A tyrosine projects from a loop of the target, a DUF6843 domain-containing protein from Paenibacillaceae, near a strand rich in glycine and threonine. A 78-residue minibinder lays its third strand along this strand and rests its first helix nearby. All structures and effects described here are predictions from a model, and none has been checked by experiment.

Target sequence: MKQMLLAILCLALTVGCASPYQRGTYDLYLIPQGYEGIIRVIYNVKGAPLLEREGKYDVIPVDSNGKYETSNPMYDYGEVIDQYFYVDEKGNRTAIDPTCVNIRGTGGTSVGGVETHHTEIEVTNSLCGEDFMLHGSNRS

Starting binder sequence: MSKEEKKVLLKLLNFYKRMKKEAEKLGYLKVEYKDGMVFFLIINENGNVIMYQIFRYYRKQRKYVKKAYKRLIKIINQ

Here is the predicted structure of the unmutated complex.
Amino acid sequence: MKQMLLAILCLALTVGCASPYQRGTYDLYLIPQGYEGIIRVIYNVKGAPLLEREGKYDVIPVDSNGKYETSNPMYDYGEVIDQYFYVDEKGNRTAIDPTCVNIRGTGGTSVGGVETHHTEIEVTNSLCGEDFMLHGSNRS
Amino acid sequence: MSKEEKKVLLKLLNFYKRMKKEAEKLGYLKVEYKDGMVFFLIINENGNVIMYQIFRYYRKQRKYVKKAYKRLIKIINQ
Repeated sequence: MKQMLLAILCLALTVGCASPYQRGTYDLYLIPQGYEGIIRVIYNVKGAPLLEREGKYDVIPVDSNGKYETSNPMYDYGEVIDQYFYVDEKGNRTAIDPTCVNIRGTGGTSVGGVETHHTEIEVTNSLCGEDFMLHGSNRS
Repeated sequence: MSKEEKKVLLKLLNFYKRMKKEAEKLGYLKVEYKDGMVFFLIINENGNVIMYQIFRYYRKQRKYVKKAYKRLIKIINQ
């Protein structure tokens, strides 16, 4: 378990290198039209699809339950340069105002020597604003 | 402090409160800063990291993260 902490510190030391590892700062979320709530992307899932790319962005096609699993490794734990779109049944994309998104963070666990990594955001149609960006739907 | 620095600090405090609650039955919470990242680590009795969260921020907030971290540390050590 010291290996997880050491691995995290080693990742921090590679920040600023031009490596695929830093691609995780550029995520393009495709969210089902009308979805509100937690979105959870789980990385390092063996057998799951790789993320498609559009330019610098890894495209995350969020499912109807607000989830997506990928075999991609997780990158970049600090700066967010993400884009968020609702996608309707015809595939039309509508940009989501950043005030409608709460960045919950990047995290992970170590269970039986298997590390999992995830990123979570919350999206809303009804609570948009500075308060939602800071606290999401869960208050004090 | 600036408006953006205050927002970063408030979000860090929310992270701290959440992780402190998670740690209460698992181990102890350690908060560290390294090279633009703030790590919230839950460490068990054996010294192993069993859960972590890394604070995320927008580009316009980057220059305030270290300062907000230092203020967080002062607050939680009081």

Each candidate makes one substitution in the template, the best binder so far, and is compared with it.

## Candidate 1: I50V

I50V ranks level with the template. Either residue, in the binder's third strand, forms a backbone hydrogen bond with the target's Ser110, a contact that apparently does not need isoleucine's extra carbon.

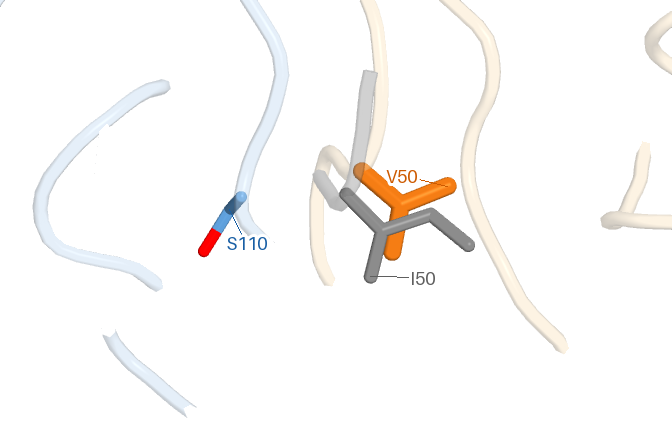
I50V beside the target's Ser110, with the old side chain gray, the new one orange and the target blue. Here and below, any dashes link polar atoms that lie close in one sampled model; the description keeps to bonds found in a majority of the models.

## Candidate 2: Y57F

The predicted effect of Y57F is neutral. Tyr57, in a binder loop, lies against the target's Gly78 and Glu79 and makes backbone hydrogen bonds with Gly78 and Val80. Phenylalanine only grazes Val80, and the pose shifts. The binder's Lys7 switches its salt bridge from the target's Glu130 to Asp131, and new first-helix contacts may offset the losses.

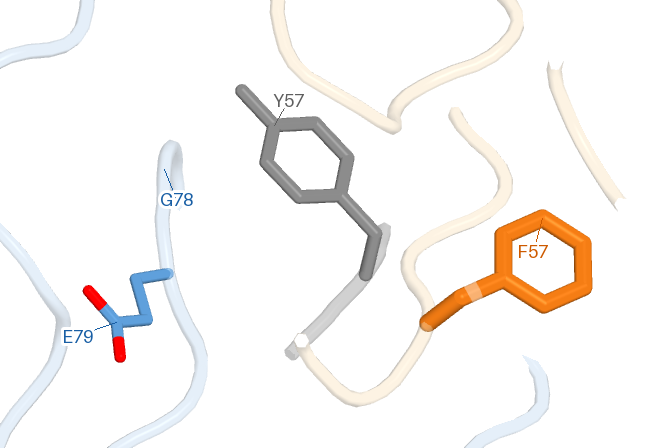
Y57F with the target's Gly78 and Glu79.

## Candidate 3: I54M

I54M leaves predicted affinity about the same. In the third strand, methionine keeps isoleucine's packing against the target's Tyr77 and its backbone pairing with Thr106, so a flexible aliphatic chain seems an adequate replacement.

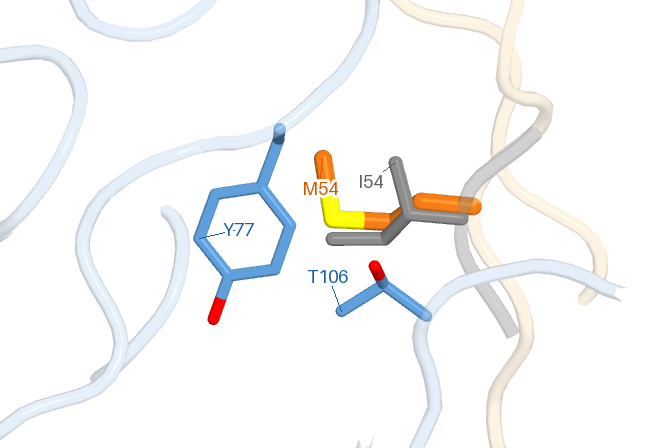
I54M next to the target's Tyr77 and Thr106.

## Candidate 4: K7R

K7R is expected neither to help nor to hurt. Arginine preserves the salt bridge from the binder's first helix to the target's Glu130, but gives up lysine's packing against Glu130 and Leu134.

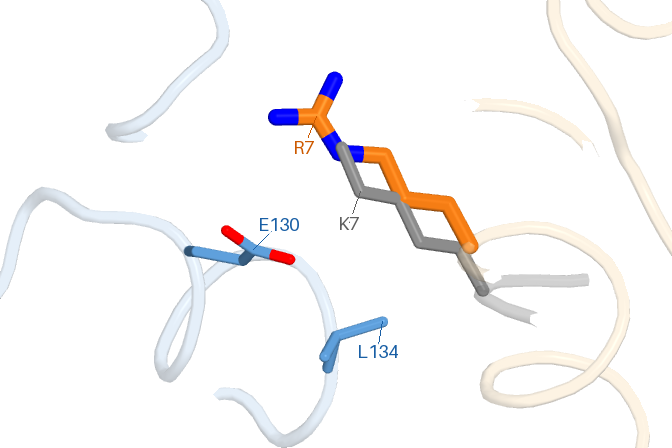
K7R alongside the target's Glu130 and Leu134.

## Candidate 5: Y57P

Y57P ranks higher and becomes the template. Proline retains the backbone hydrogen bond with the target's Val80 while losing the contacts with Gly78 and Glu79. Elsewhere, the binder's Lys11, Gln53 and Arg56 gain hydrogen bonds to the target's Met133, His118 and Asp76, respectively. Because proline restricts the backbone, it may hold the loop in a suitable shape, as phenylalanine would not.

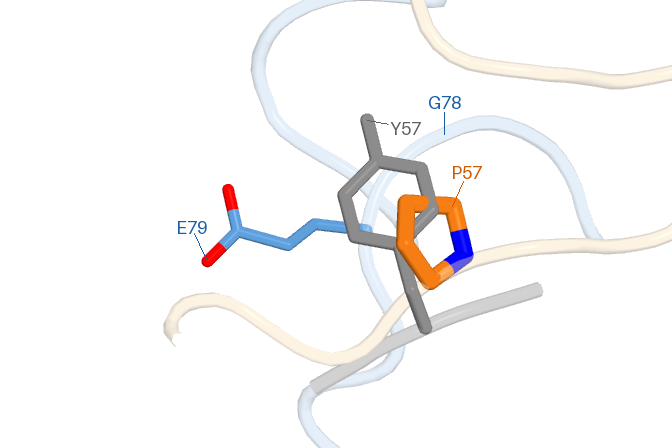
Y57P near the target's Gly78 and Glu79.

## Candidate 6: R59K

With R59K, the ranking hardly moves. Lysine, in the binder's second helix, keeps arginine's packing and backbone hydrogen bond to the target's Glu79 but loses the salt bridge, which therefore appears dispensable.

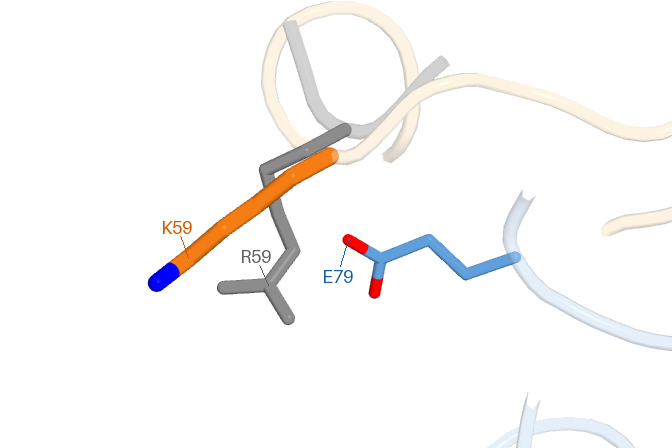
R59K and the target's Glu79.

## Candidate 7: K7L

Predicted affinity is essentially unchanged by K7L. Leucine rests against the target's Glu130 and Leu134 as lysine does, but cannot form the salt bridge. New packing of the binder's Leu10 against Leu134 may compensate, or the charge may matter little.

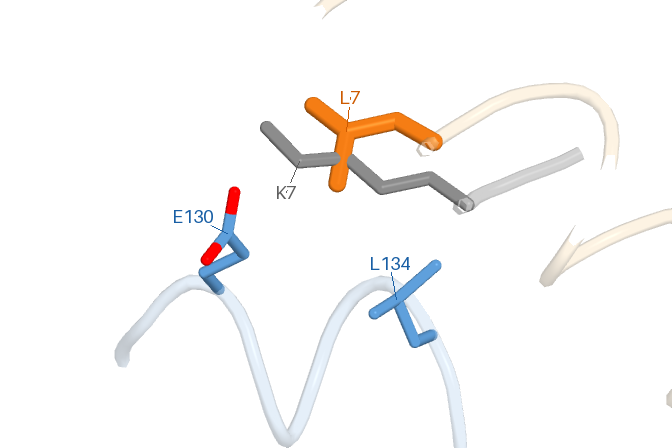
K7L beside the target's Glu130 and Leu134.

## Candidate 8: K11I

K11I is expected to hurt. From the first helix, the binder's Lys11 donates hydrogen bonds to the backbone of the target's Ile103 and Met133 and touches Leu134. Isoleucine keeps only the Leu134 contact. The cost could come from the lost bonds or from placing a β-branched side chain in a helix.

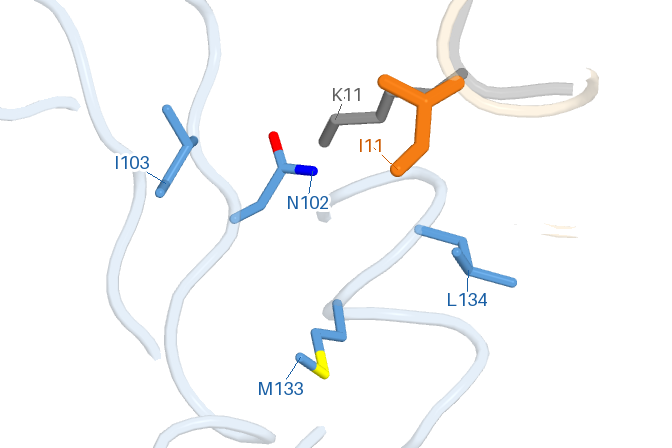
K11I among the target's Asn102, Ile103, Met133 and Leu134.

## Candidate 9: F15I

F15I ranks far lower than the template. The binder's Phe15, also in the first helix, covers the target's Arg104 and Gly105, whereas isoleucine finds no lasting contact. Glycine leaves the strand's backbone exposed, and a broad, flat ring probably reaches that surface where a shorter, branched chain cannot.

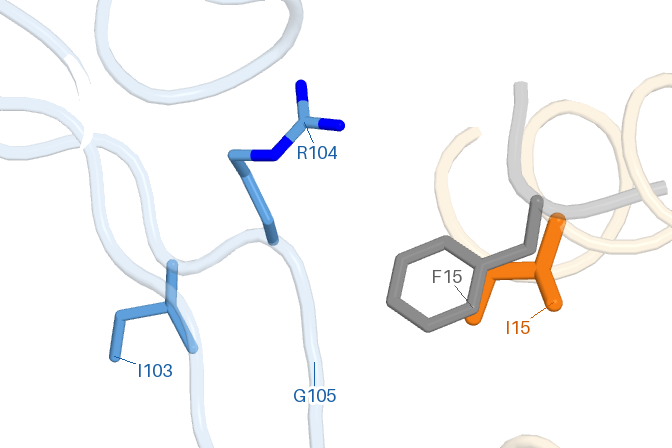
F15I with the target's Ile103, Arg104 and Gly105.

## Candidate 10: Q53L

The predicted effect of Q53L is strongly positive, and the substitution is carried forward. This third-strand position trades glutamine's hydrogen bond to the target's His118 for leucine's packing against Gly105. The binder's Asn14 also loses its hydrogen bonds to the target's Leu134 and His135. Covering the glycine with a nonpolar side chain seems to be worth much more than these polar contacts.

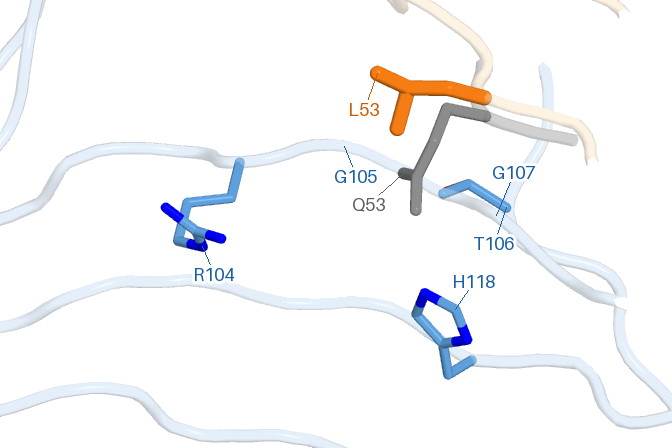
Q53L beside the target's strand from Arg104 to Gly107, and His118.

## Candidate 11: I54F

Predicted affinity is lower with I54F. Like isoleucine, phenylalanine lies against the target's Tyr77 and Thr106 and pairs with the Thr106 backbone, so its own contacts do not explain the drop. The binder's Tyr52 does lose its packing against the target's His117, suggesting that a rigid ring disturbs the strand more than methionine does.

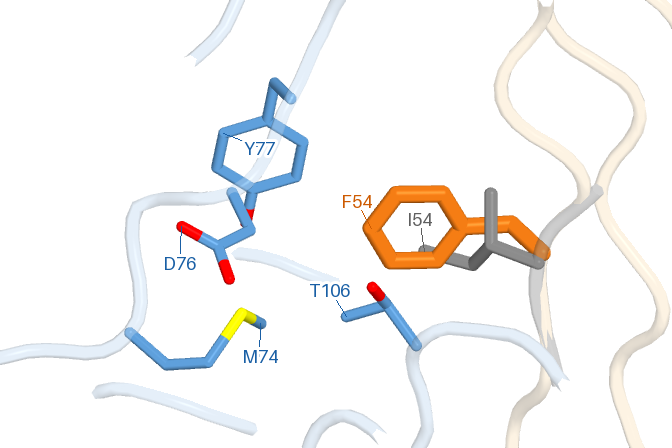
I54F among the target's Met74, Asp76, Tyr77 and Thr106.

## Candidate 12: I50V

I50V, made on the current template, again makes no appreciable difference to the ranking. The backbone hydrogen bond with the target's Ser110 persists with either side chain, and the template keeps isoleucine.

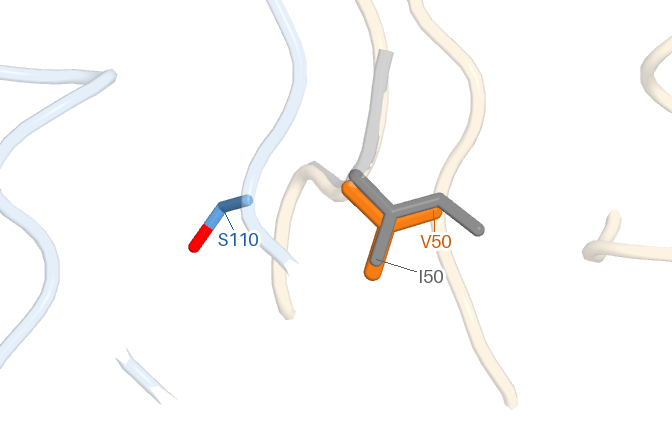
I50V next to the target's Ser110.

## Candidate 13: F15Q

F15Q has a large negative predicted effect. Glutamine forms a hydrogen bond to the backbone of the target's Arg104, but the ring's packing over Arg104 and Gly105 disappears. Taken with F15I, this suggests that neither a polar contact nor hydrophobicity alone replaces the aromatic face.

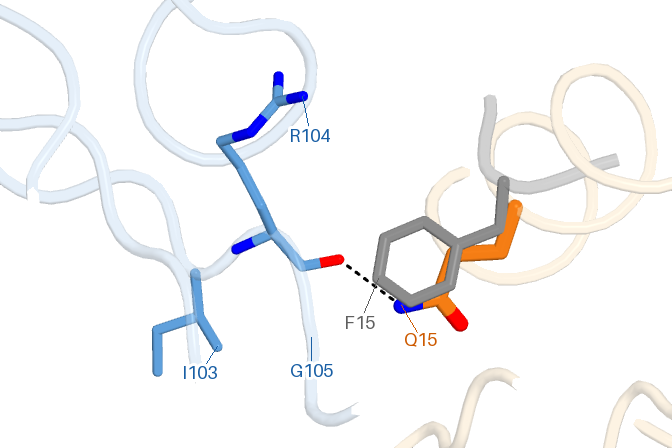
F15Q near the target's Ile103, Arg104 and Gly105.

## Candidate 14: Y58I

Y58I is expected to help and joins the template. Tyrosine in this binder loop sits against the target's Val80 and Ile103, while isoleucine only brushes them and Glu79. The binder's Arg56, however, gains packing against the target's Thr25 and a hydrogen bond to Thr106, and the backbone of the binder's Arg59 now bonds to Glu79. The smaller side chain may let its neighbours settle closer.

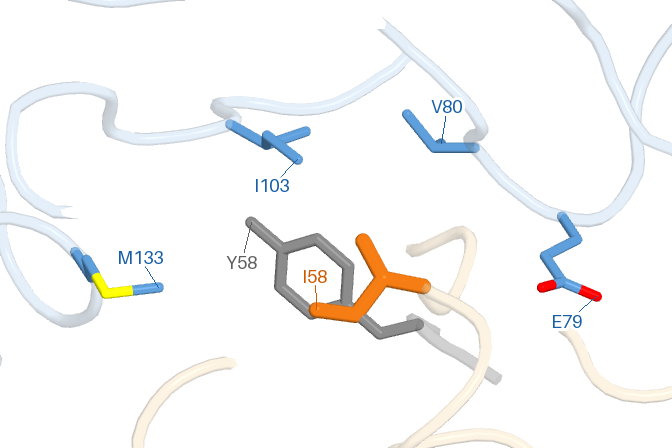
Y58I with the target's Glu79, Val80, Ile103 and Met133.

## Candidate 15: Y52F

Predicted affinity is far lower with Y52F. In the third strand, the binder's Tyr52 lies across the target's Thr106, Gly107, Gly108 and His117, hydrogen bonding to His117 and the Gly107 backbone and pairing its own backbone with Gly108. The variant cannot be placed reliably on the target, so its contacts are unknown. Since only the hydroxyl is removed, its hydrogen bonding probably anchors the ring.

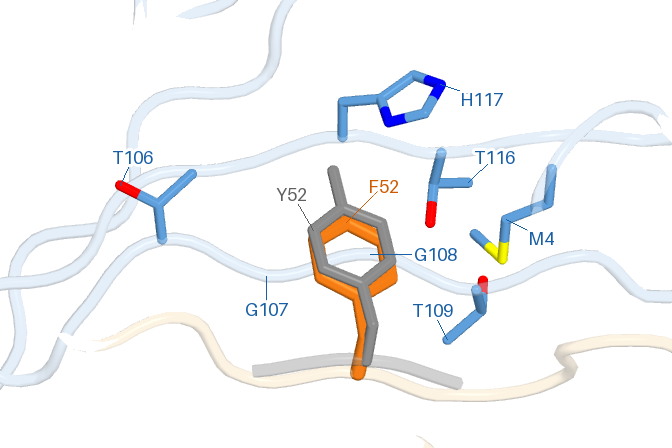
Y52F laid onto the template's pose, with target residues including Thr106, Gly107, Gly108 and His117.

## Candidate 16: K11L

K11L ranks about equal to the template and is not retained. Leucine, like isoleucine, keeps the contact with the target's Leu134 and loses the bonds to Ile103 and Met133, but here the binder's Asn14 regains hydrogen bonds to the target's Leu134 and His135. Lysine's bonds thus seem replaceable, and the K11I penalty more likely reflects side-chain shape.

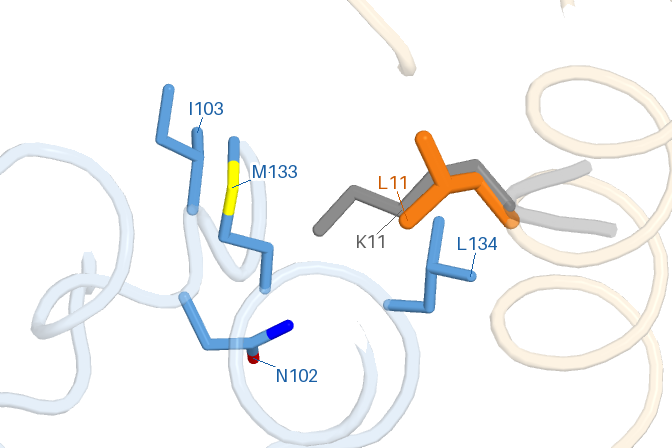
K11L among the target's Asn102, Ile103, Met133 and Leu134.

## The resulting design

The best design combines Q53L, Y57P and Y58I. It ranks far higher than the start, and its interface is predicted with confidence.

Final binder sequence: MSKEEKKVLLKLLNFYKRMKKEAEKLGYLKVEYKDGMVFFLIINENGNVIMYLIFRPIRKQRKYVKKAYKRLIKIINQ

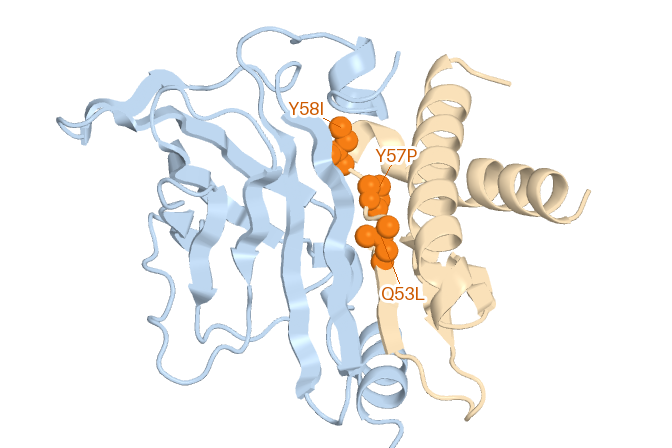
The final complex, with the target pale blue, the binder pale orange and side chains that differ from the start as orange spheres.

The predictions favor a binder that pairs its backbone with the target's Thr106, Gly108 and Ser110 and covers that strand's glycines. On the binder, this calls for tyrosine at 52, hydrogen bonded to the target's His117, with an aromatic ring at 15 and a nonpolar residue such as leucine at 53 over the target's Gly105. Binder position 54 suits isoleucine or methionine against the target's Tyr77, and the following loop does better with proline at 57 and isoleucine at 58 than with tyrosines.

Binder positions 7, 50 and 59 tolerate the substitutions tried, and 11 accepts lysine or leucine. The predictions argue against isoleucine at 11 and phenylalanine at 54, and most strongly against losing the ring at 15 or the hydroxyl at 52.